The target is a GatB/YqeY domain-containing protein from Peptococcaceae, or possibly one domain of it. The starting design is a 92-residue helical minibinder, and how it sits on the target is unresolved, since it has no reliable modelled pose.

Target sequence: MTILMKIKGDLLEARKSDHPVKKNLISTLYAETAMLGKNKGNRPVEEITDEETLAVIKKFIKGAEESYQISLANNRQDKAALAQEELDILKAYLPAQLSEEFLEQFVKDFLERSPQKGKQVIGLIMKELNQHYQGQFDGRKANEIISRLI

Starting design: MKRRPGESEEERKRRKAEYIARIRKMPPKTARYFMYKVALEELEAKGDESPETRKRKAELRKSIEELGKELKFSPGKEAPLLPFFREFFGLN

The predicted pose of the binder on its target:
């Protein structure tokens, strides 16, 4: 079962319950993702890949994160809470996330086998993480961990 | 966030950035719980009894109750965080 089909099922369940934030968010997410298939080869929703769906989810996460930061900066507790709830909903569709402990160990292991030091190592580690664990870590968090350990 | 006595605006902005960083490190549902509690306190302090405000208060109470059950707060565990969020949103 694809991520988009899970989203479709969750939308049907959200319509049955009184969850307006979840219903509105998931409805918009589903519609935008389904449009990818129409724009590229007029594909049915069953043919939309998990990679395509995850790209839309990450776009939505970026927007909700910006709203959260702006709302905190402007002391808007209702808007901040809304953005936080949207982030929770969206992140639940992401693949299993690497733990901070796993990321730290990965970076330590890379540094042990790498003769290179300094800032260029950051890019090499990020490239390796993306090669093996794309979508399973927060890039900002990974950069913080790398900077702490180099 | 209200400026403290003797605090410069630059110092207040730095303190607010530290609070934001702390909020972002919290479990998301914990942060949301306290944001809802502060929102409810603000509405209750205003004393507006319009049907719209009564509906919002009821929704906030329901959300707070549901999050509180999920978070399984023991008595006293909320005490340190509520003043933190009141100060951040300028309700101290």
């Amino acid at each position: 079962m694809t991520i988009l089909m899970k989203i479709k099922g969750d939308l049907l369940e959200a319509r049955k319950s009184d969850h307006p934030v979840k219903k509105n968010l998931i409805s918009t997410l589903y519609a935008e993702t389904a449009m990818l298939g129409k724009n590229k080869g007029n594909r049915p929703v069953e043919e939309i890949t998990d990679e395509e769906t995850l790209a839309v989810i990450k776009k939505f996460i970026k927007g909700a994160e910006e709203s959260y930061q702006i709302s905190l900066a402007n002391n808007r507790q209702d808007k901040a809470a809304l953005a936080q709830e949207e982030l929770d909903i969206l992140k639940a569709y992401l693949p299993a996330q690497l733990s901070e402990e796993f990321l730290e160990q990965f970076v330590k292991d890379f540094l042990e086998r790498s003769p290179q030091k300094g800032k260029q190592v950051i890019g090499l580690i990020m490239k390796e993480l993306n090669q093996h664990y794309q979508g399973q870590f927060d890039g900002r968090k990974a950069n913080e961990i790398i900077s702490r350990l180099i | 966030m209200k400026r403290r006595p003797g605090e410069s605006e630059e110092e207040r902005k730095r303190r607010k950035a530290e609070y934001i960083a702390r909020i972002r490190k919290m479990p998301p549902k914990t942060a949301r719980y306290f944001m809802y509690k502060v929102a409810l306190e603000e509405l209750e302090a205003k004393g507006d009894e319009s049907p719209e405000t009564r509906k919002r208060k009821a929704e906030l109470r329901k959300s707070i109750e549901e999050l509180g059950k999920e978070l399984k707060f023991s008595p006293g565990k909320e005490a340190p965080l509520l003043p933190f969020f009141r100060e951040f949103f300028g309700l101290n």

Nothing here has been assayed; every structure and every effect on binding is a model's prediction. Each mutant is made from, and compared with, the best design so far, called the template.

Is binding predicted to be stronger or weaker after changing the binder's lysine 16 to aspartate?

Prediction: Weaker. The substitution turns a positive charge in helix 1 into a negative one. Neither version can be placed confidently on the target, so contacts cannot explain the loss. Lys16 stays.

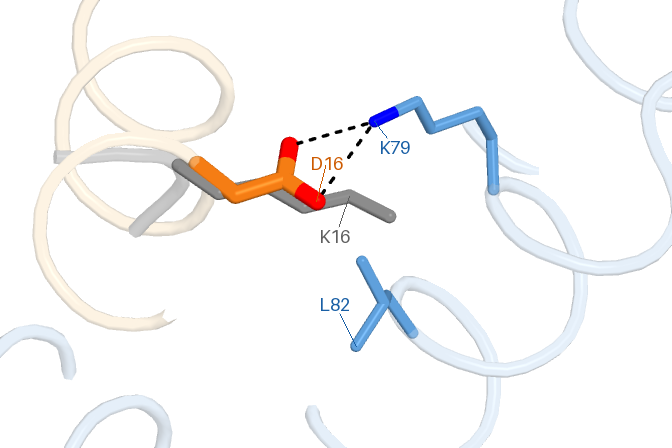
Lysine 16 to aspartate near target Lys79 and Leu82, with the old binder laid onto the new pose, the old side chain gray, the new orange and the target's residues blue. These views use one predicted model apiece and draw its polar contacts as dashes; only those that persist from model to model count as bonds in the text.

What is the expected net effect on binding of changing alanine 39 to serine?

Prediction: Essentially none. The mutant does find a pose, in which Ser39 of helix 2 grazes target Gln77 and Asp78. Serine adds only a hydroxyl, which makes no hydrogen bond to them. The template keeps alanine.

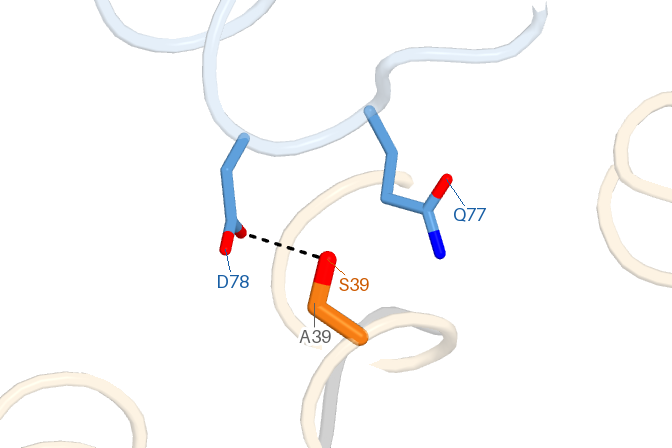
Alanine 39 to serine beside target Gln77 and Asp78.

Is changing proline 80 to lysine likely to make the binder stickier?

Prediction: Yes, much stickier. The binder now docks, yet Lys80 in helix 4 has no lasting contact with the target. Proline restricts the backbone and lacks an amide hydrogen, so replacing it may help this helix settle. This mutant becomes the template.

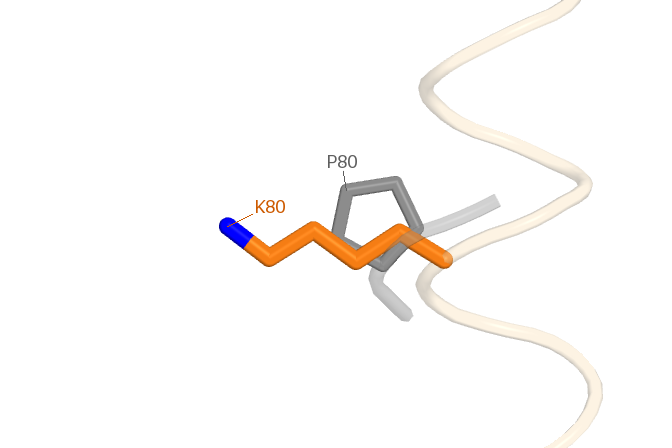
Proline 80 to lysine, with no target residue near enough to draw.

Is modelled binding better after changing phenylalanine 88 to tyrosine and phenylalanine 89 to arginine?

Prediction: No, far worse. In the template's helix 4, Phe88 rests on target Leu72 and has a backbone hydrogen bond to target Asn75, while Phe89 lies against target Asn75 and Gln77. The mutant has no dependable pose. A hydroxyl and a charge may suit this patch poorly, though their effects cannot be separated. Both substitutions are dropped.

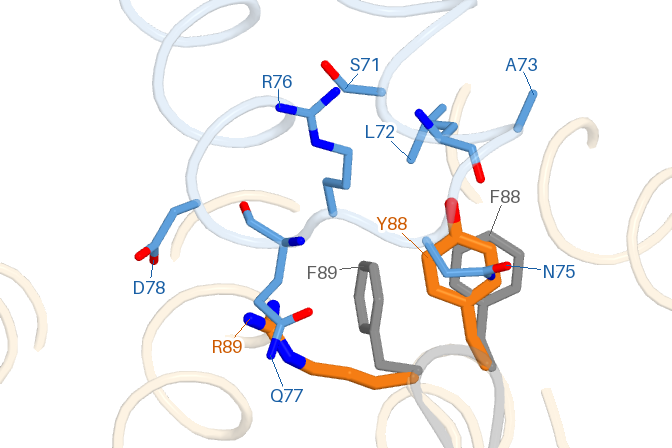
Phenylalanine 88 to tyrosine and phenylalanine 89 to arginine, laid onto the earlier pose near target Leu72, Asn75 and Gln77.

What does changing phenylalanine 88 to valine do to the computed strength of the complex?

Prediction: Nothing notable. The smaller Val88 gives up target Leu72 and only brushes Asn75. Meanwhile, binder Lys16 gains a hydrogen bond to the target's Leu72 backbone, binder Val38 meets target Gln77, and binder Pro28 moves from target Gln84 to Asp88. These adjustments may offset the missing ring. The template is unchanged.

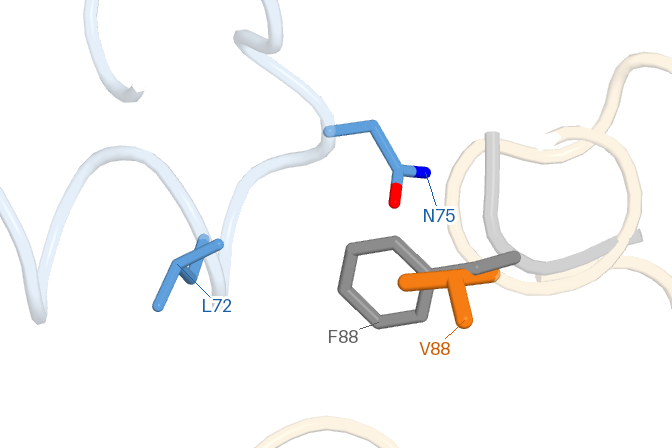
Phenylalanine 88 to valine beside target Leu72 and Asn75.

Which word fits the predicted binding after changing lysine 62 to arginine, stronger or weaker?

Prediction: Weaker. Lys62 in helix 3 forms a salt bridge with Asp18 in a target loop, whereas Arg62 holds no consistent contact. The charge is the same, so the fit of lysine's compact tip probably matters. The substitution is not kept.

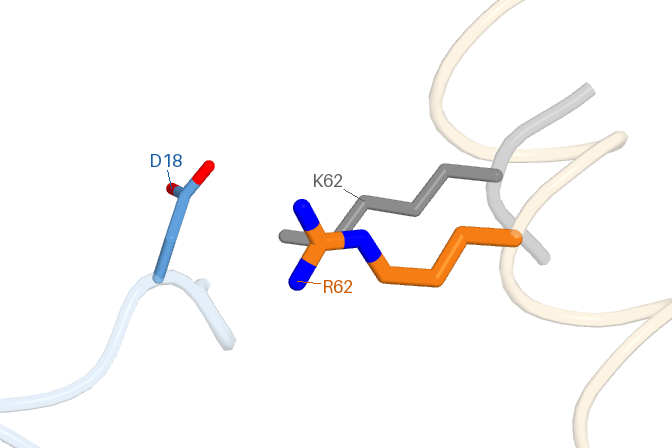
Lysine 62 to arginine near target Asp18.

What is the net effect on modelled binding of changing tyrosine 36 to arginine, lysine 55 to arginine and lysine 62 to arginine together?

Prediction: A net gain. In helix 2, Arg36 preserves the tyrosine's packing on target Ala81 and replaces its hydrogen bond to target Glu85 with a salt bridge. Position 55 in helix 3 has no stable target contact either way, and Arg62 loses the bridge to target Asp18, only skimming it. Binder Arg32 also moves its hydrogen bond onto the backbone of target Gln84. The new charge pair is a plausible cause, but it is not isolated. All three substitutions enter the template.

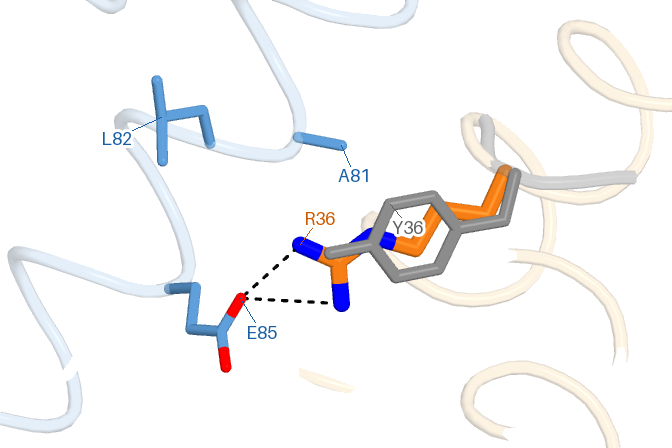
Tyrosine 36 to arginine beside target Ala81, Leu82 and Glu85.

Would changing lysine 29 to tyrosine be expected to make the binder stickier?

Prediction: No, much less sticky. Lys29 in helix 2 makes only glancing contact with target Asp88, yet with tyrosine the pose becomes uncertain. So light a contact hardly explains the loss, though a positive charge near this acid may help, or the ring may fit badly. Lys29 is retained.

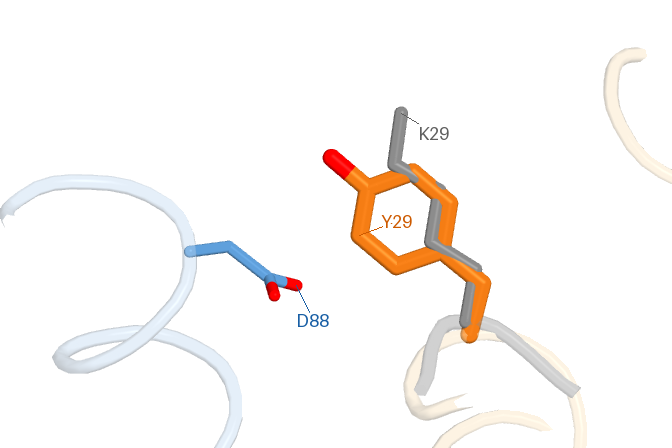
Lysine 29 to tyrosine near target Asp88.

Is predicted binding better after changing serine 63 to proline, or not?

Prediction: Better, yes. Neither residue keeps in touch with the target from this spot in helix 3. Binder Arg32 shifts its hydrogen bond from the backbone of target Gln84 back to the side chain, which explains little. Proline may act indirectly by reshaping the binder's backbone. Pro63 joins the template.

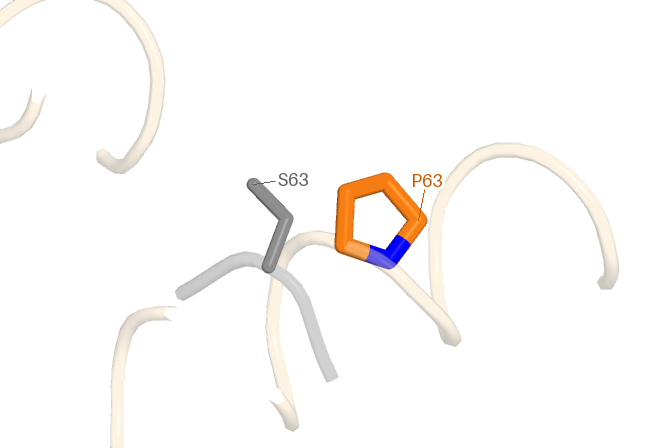
Serine 63 to proline, with no target residue close enough to show.

How does changing glutamate 42 to glycine affect the modelled strength of the complex?

Prediction: It weakens it greatly. Glu42 in helix 2 hydrogen-bonds to target Gln77, and the mutant cannot be docked with confidence. Glycine removes the acceptor and tends to loosen helices, and either effect could contribute. Glu42 stays.

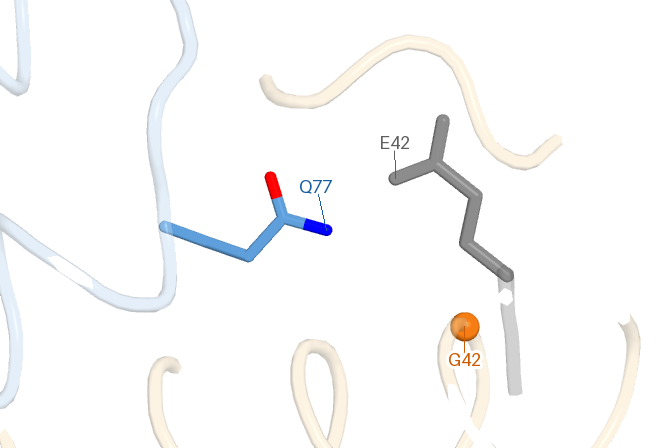
Glutamate 42 to glycine beside target Gln77.

Does changing alanine 39 to arginine give stronger or weaker computed binding?

Prediction: Much weaker. Where Ala39 just reaches target Gln77 and Asp78, Arg39 packs against both and forms a salt bridge with Asp78. These apparently helpful contacts do not explain the result. Since serine was tolerated earlier, the position may have room only for a small side chain. Alanine remains.

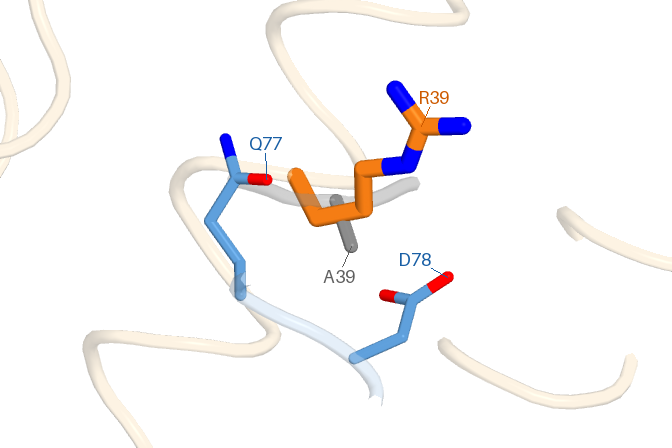
Alanine 39 to arginine beside target Gln77 and Asp78.

What net effect on binding is expected from changing arginine 24 to leucine, arginine 32 to methionine and glutamate 42 to lysine?

Prediction: A large net loss. In the template, Arg24 of helix 1 pairs with target Glu65 and leans on Tyr68. Arg32 of helix 2 lies across target Ala81 and Glu85, hydrogen-bonds to Gln84 and pairs with Asp88. Binder Glu42 bonds to target Gln77. The mutant removes two positive charges facing acids, reverses the glutamate's charge and has no trustworthy pose. No single substitution can be blamed, and none is kept.

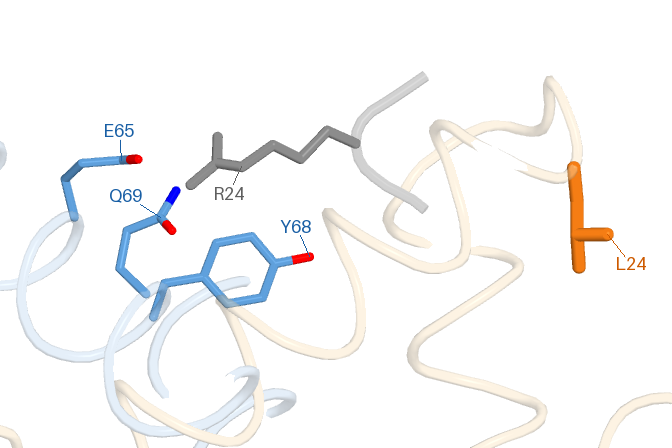
Arginine 24 to leucine, laid onto the earlier pose near target Glu65, Tyr68 and Gln69.

Is the binder likely to be stickier after changing arginine 62 to lysine and phenylalanine 88 to valine?

Prediction: Yes, likely stickier. Arg62 has been resting on target Pro20, while Lys62 packs against target Asp18 and restores that salt bridge. Val88 leaves target Leu72 and lightly meets Asn75, and binder Phe89 takes up the contact with Leu72. Binder Met35 and Ala39 gain packing on target Gln77 and Asp78, respectively. The earlier single mutants point toward the lysine as the cause, but they used a different template. Both substitutions are carried forward.

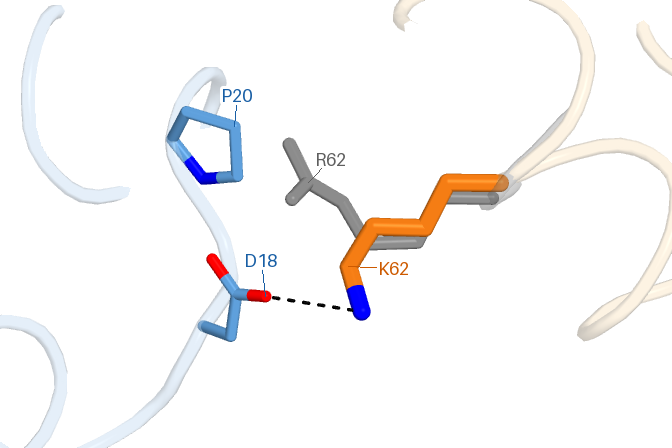
Arginine 62 to lysine near target Asp18 and Pro20.

Does modelled binding improve after changing phenylalanine 89 to glutamine?

Prediction: No, it is far worse. The Phe89 ring in helix 4 now covers target Leu72, Asn75 and Gln77, and without it no clear pose emerges. A flexible, polar glutamine probably cannot replace that broad nonpolar face, consistent with the earlier loss involving arginine here. Phe89 stays.

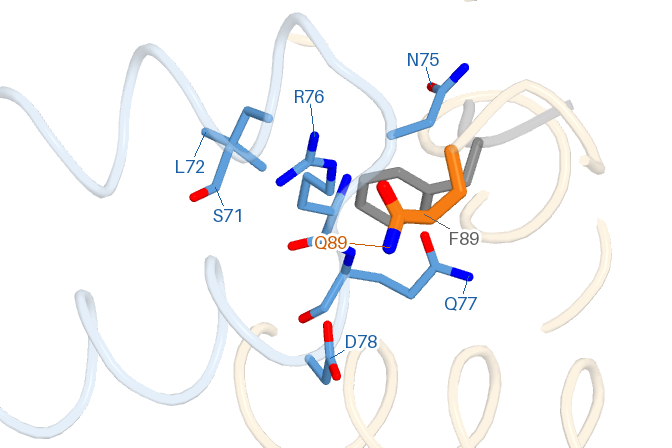
Phenylalanine 89 to glutamine, laid onto the earlier pose near target Leu72, Asn75 and Gln77.

What is changing lysine 16 to tyrosine expected to do to the strength of the complex?

Prediction: Weaken it sharply. From helix 1, Lys16 hydrogen-bonds to the backbone of target Leu72 and Ala73 and to Asn75, and also packs on Ala73. The mutant's placement is uncertain. An ammonium group can donate several hydrogen bonds to the carbonyls at the end of a helix, which neither tyrosine nor the earlier aspartate can match. That probably explains the preference for lysine, which is retained.

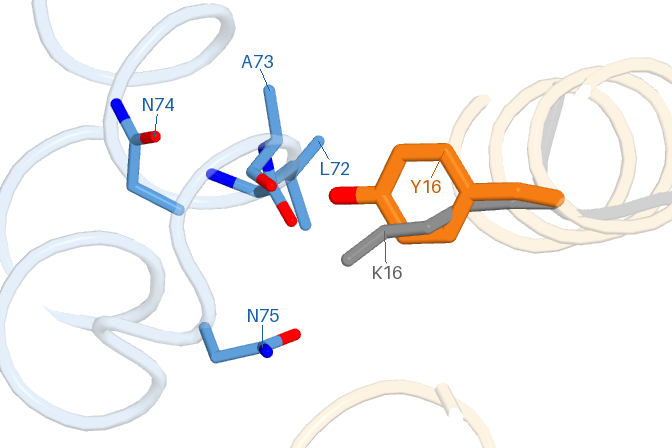
Lysine 16 to tyrosine, laid onto the earlier pose near target Leu72, Ala73 and Asn75.

Is binding modelled as stronger or weaker after changing isoleucine 20 to arginine and glutamate 66 to leucine?

Prediction: Far weaker. Ile20 in helix 1 sits against target Leu72, while Glu66 in helix 3 scarcely reaches target His19. The mutant loses its defined pose. Putting a charge in place of a hydrophobic contact is the likelier cause, but the pair is not separated. The template keeps both original residues.

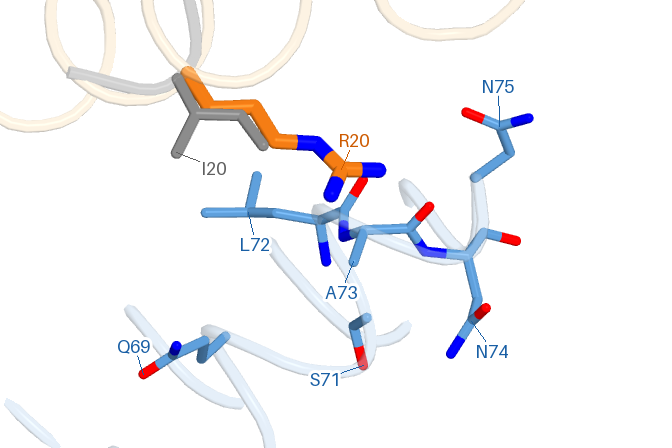
Isoleucine 20 to arginine, laid onto the earlier pose near target Gln69, Leu72 and Ala73.

What is the computed net effect on binding of changing arginine 24 to aspartate?

Prediction: A large loss. Arg24's salt bridge with target Glu65 and packing on Tyr68 give way to a hydrogen bond with Tyr68. The pose shifts, and binder Lys16 and Lys62 lose their packing on target Ala73 and Asp18, respectively. Aspartate is short and probably repelled by target Glu65. Arg24 stays.

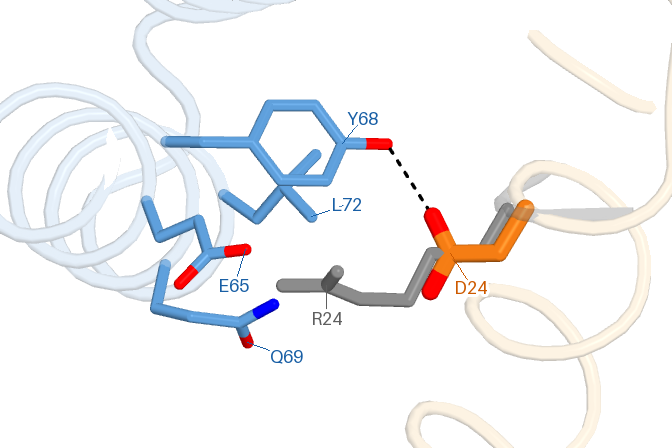
Arginine 24 to aspartate beside target Glu65 and Tyr68.

Is changing arginine 36 to glutamine likely to make the binder stickier?

Prediction: No, much less sticky. Gln36 still packs on target Ala81 but lacks the salt bridge with Glu85. Binder Arg32 also loses its hydrogen bond to target Gln84, and binder Lys62 its packing on target Asp18. With both neutral tyrosine and glutamine appearing in weaker designs, positive charge seems to matter here. Arg36 is kept.

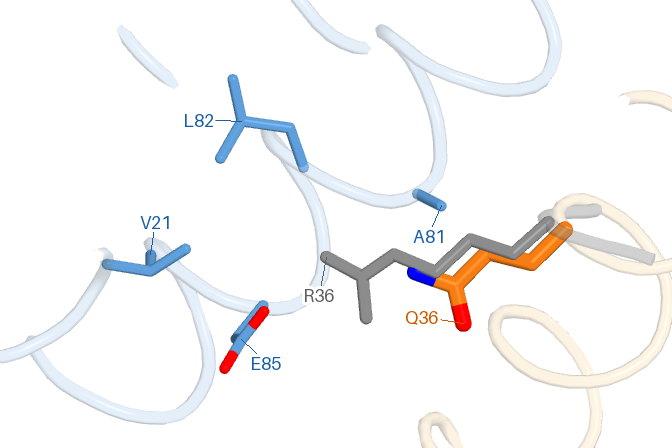
Arginine 36 to glutamine beside target Ala81, Leu82 and Glu85.

The best design overall carries tyrosine 36 to arginine, lysine 55 to arginine, serine 63 to proline, proline 80 to lysine and phenylalanine 88 to valine. It has a confidently modelled interface and is predicted to bind far better than the start.

Final design: MKRRPGESEEERKRRKAEYIARIRKMPPKTARYFMRKVALEELEAKGDESPETRRRKAELRKPIEELGKELKFSPGKEAKLLPFFREVFGLN

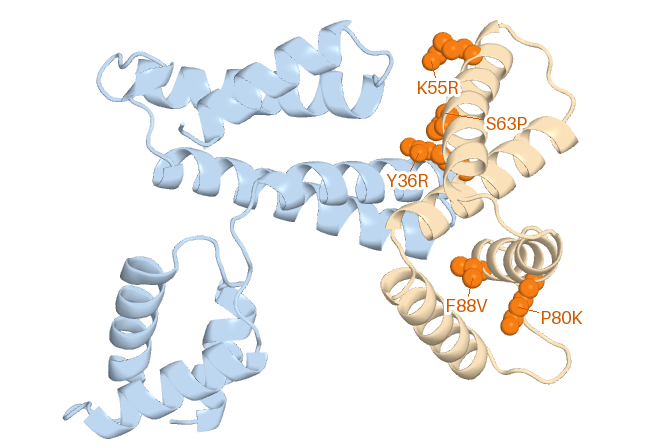
The whole final complex, with the target pale blue, the binder pale orange and side chains that differ from the start as orange spheres.

The predictions favor a binder that meets this target's acids with well-placed positive charges: Arg24 for target Glu65, Arg32 for target Asp88, Arg36 for target Glu85, and Lys62, in preference to arginine, for target Asp18. Binder Arg56 also pairs with target Asp78, though it is never varied. Around target Leu72, they favor hydrophobic Ile20 and Phe89, with Lys16 donating hydrogen bonds to the nearby backbone. Binder Met35 packs between target Tyr68 and Ala81, and target Gln77 is best met by the acceptor Glu42 and a small residue at binder position 39. Binder position 88 can be valine or phenylalanine, and Lys80 and Pro63 appear to help without touching the target.

The predictions disfavor neutralizing or reversing those positive charges, putting polar side chains in place of Phe89 or probably Ile20, and placing tyrosine at binder positions 16 or 29. They also disfavor a bulky arginine at binder position 39, even though it adds a salt bridge.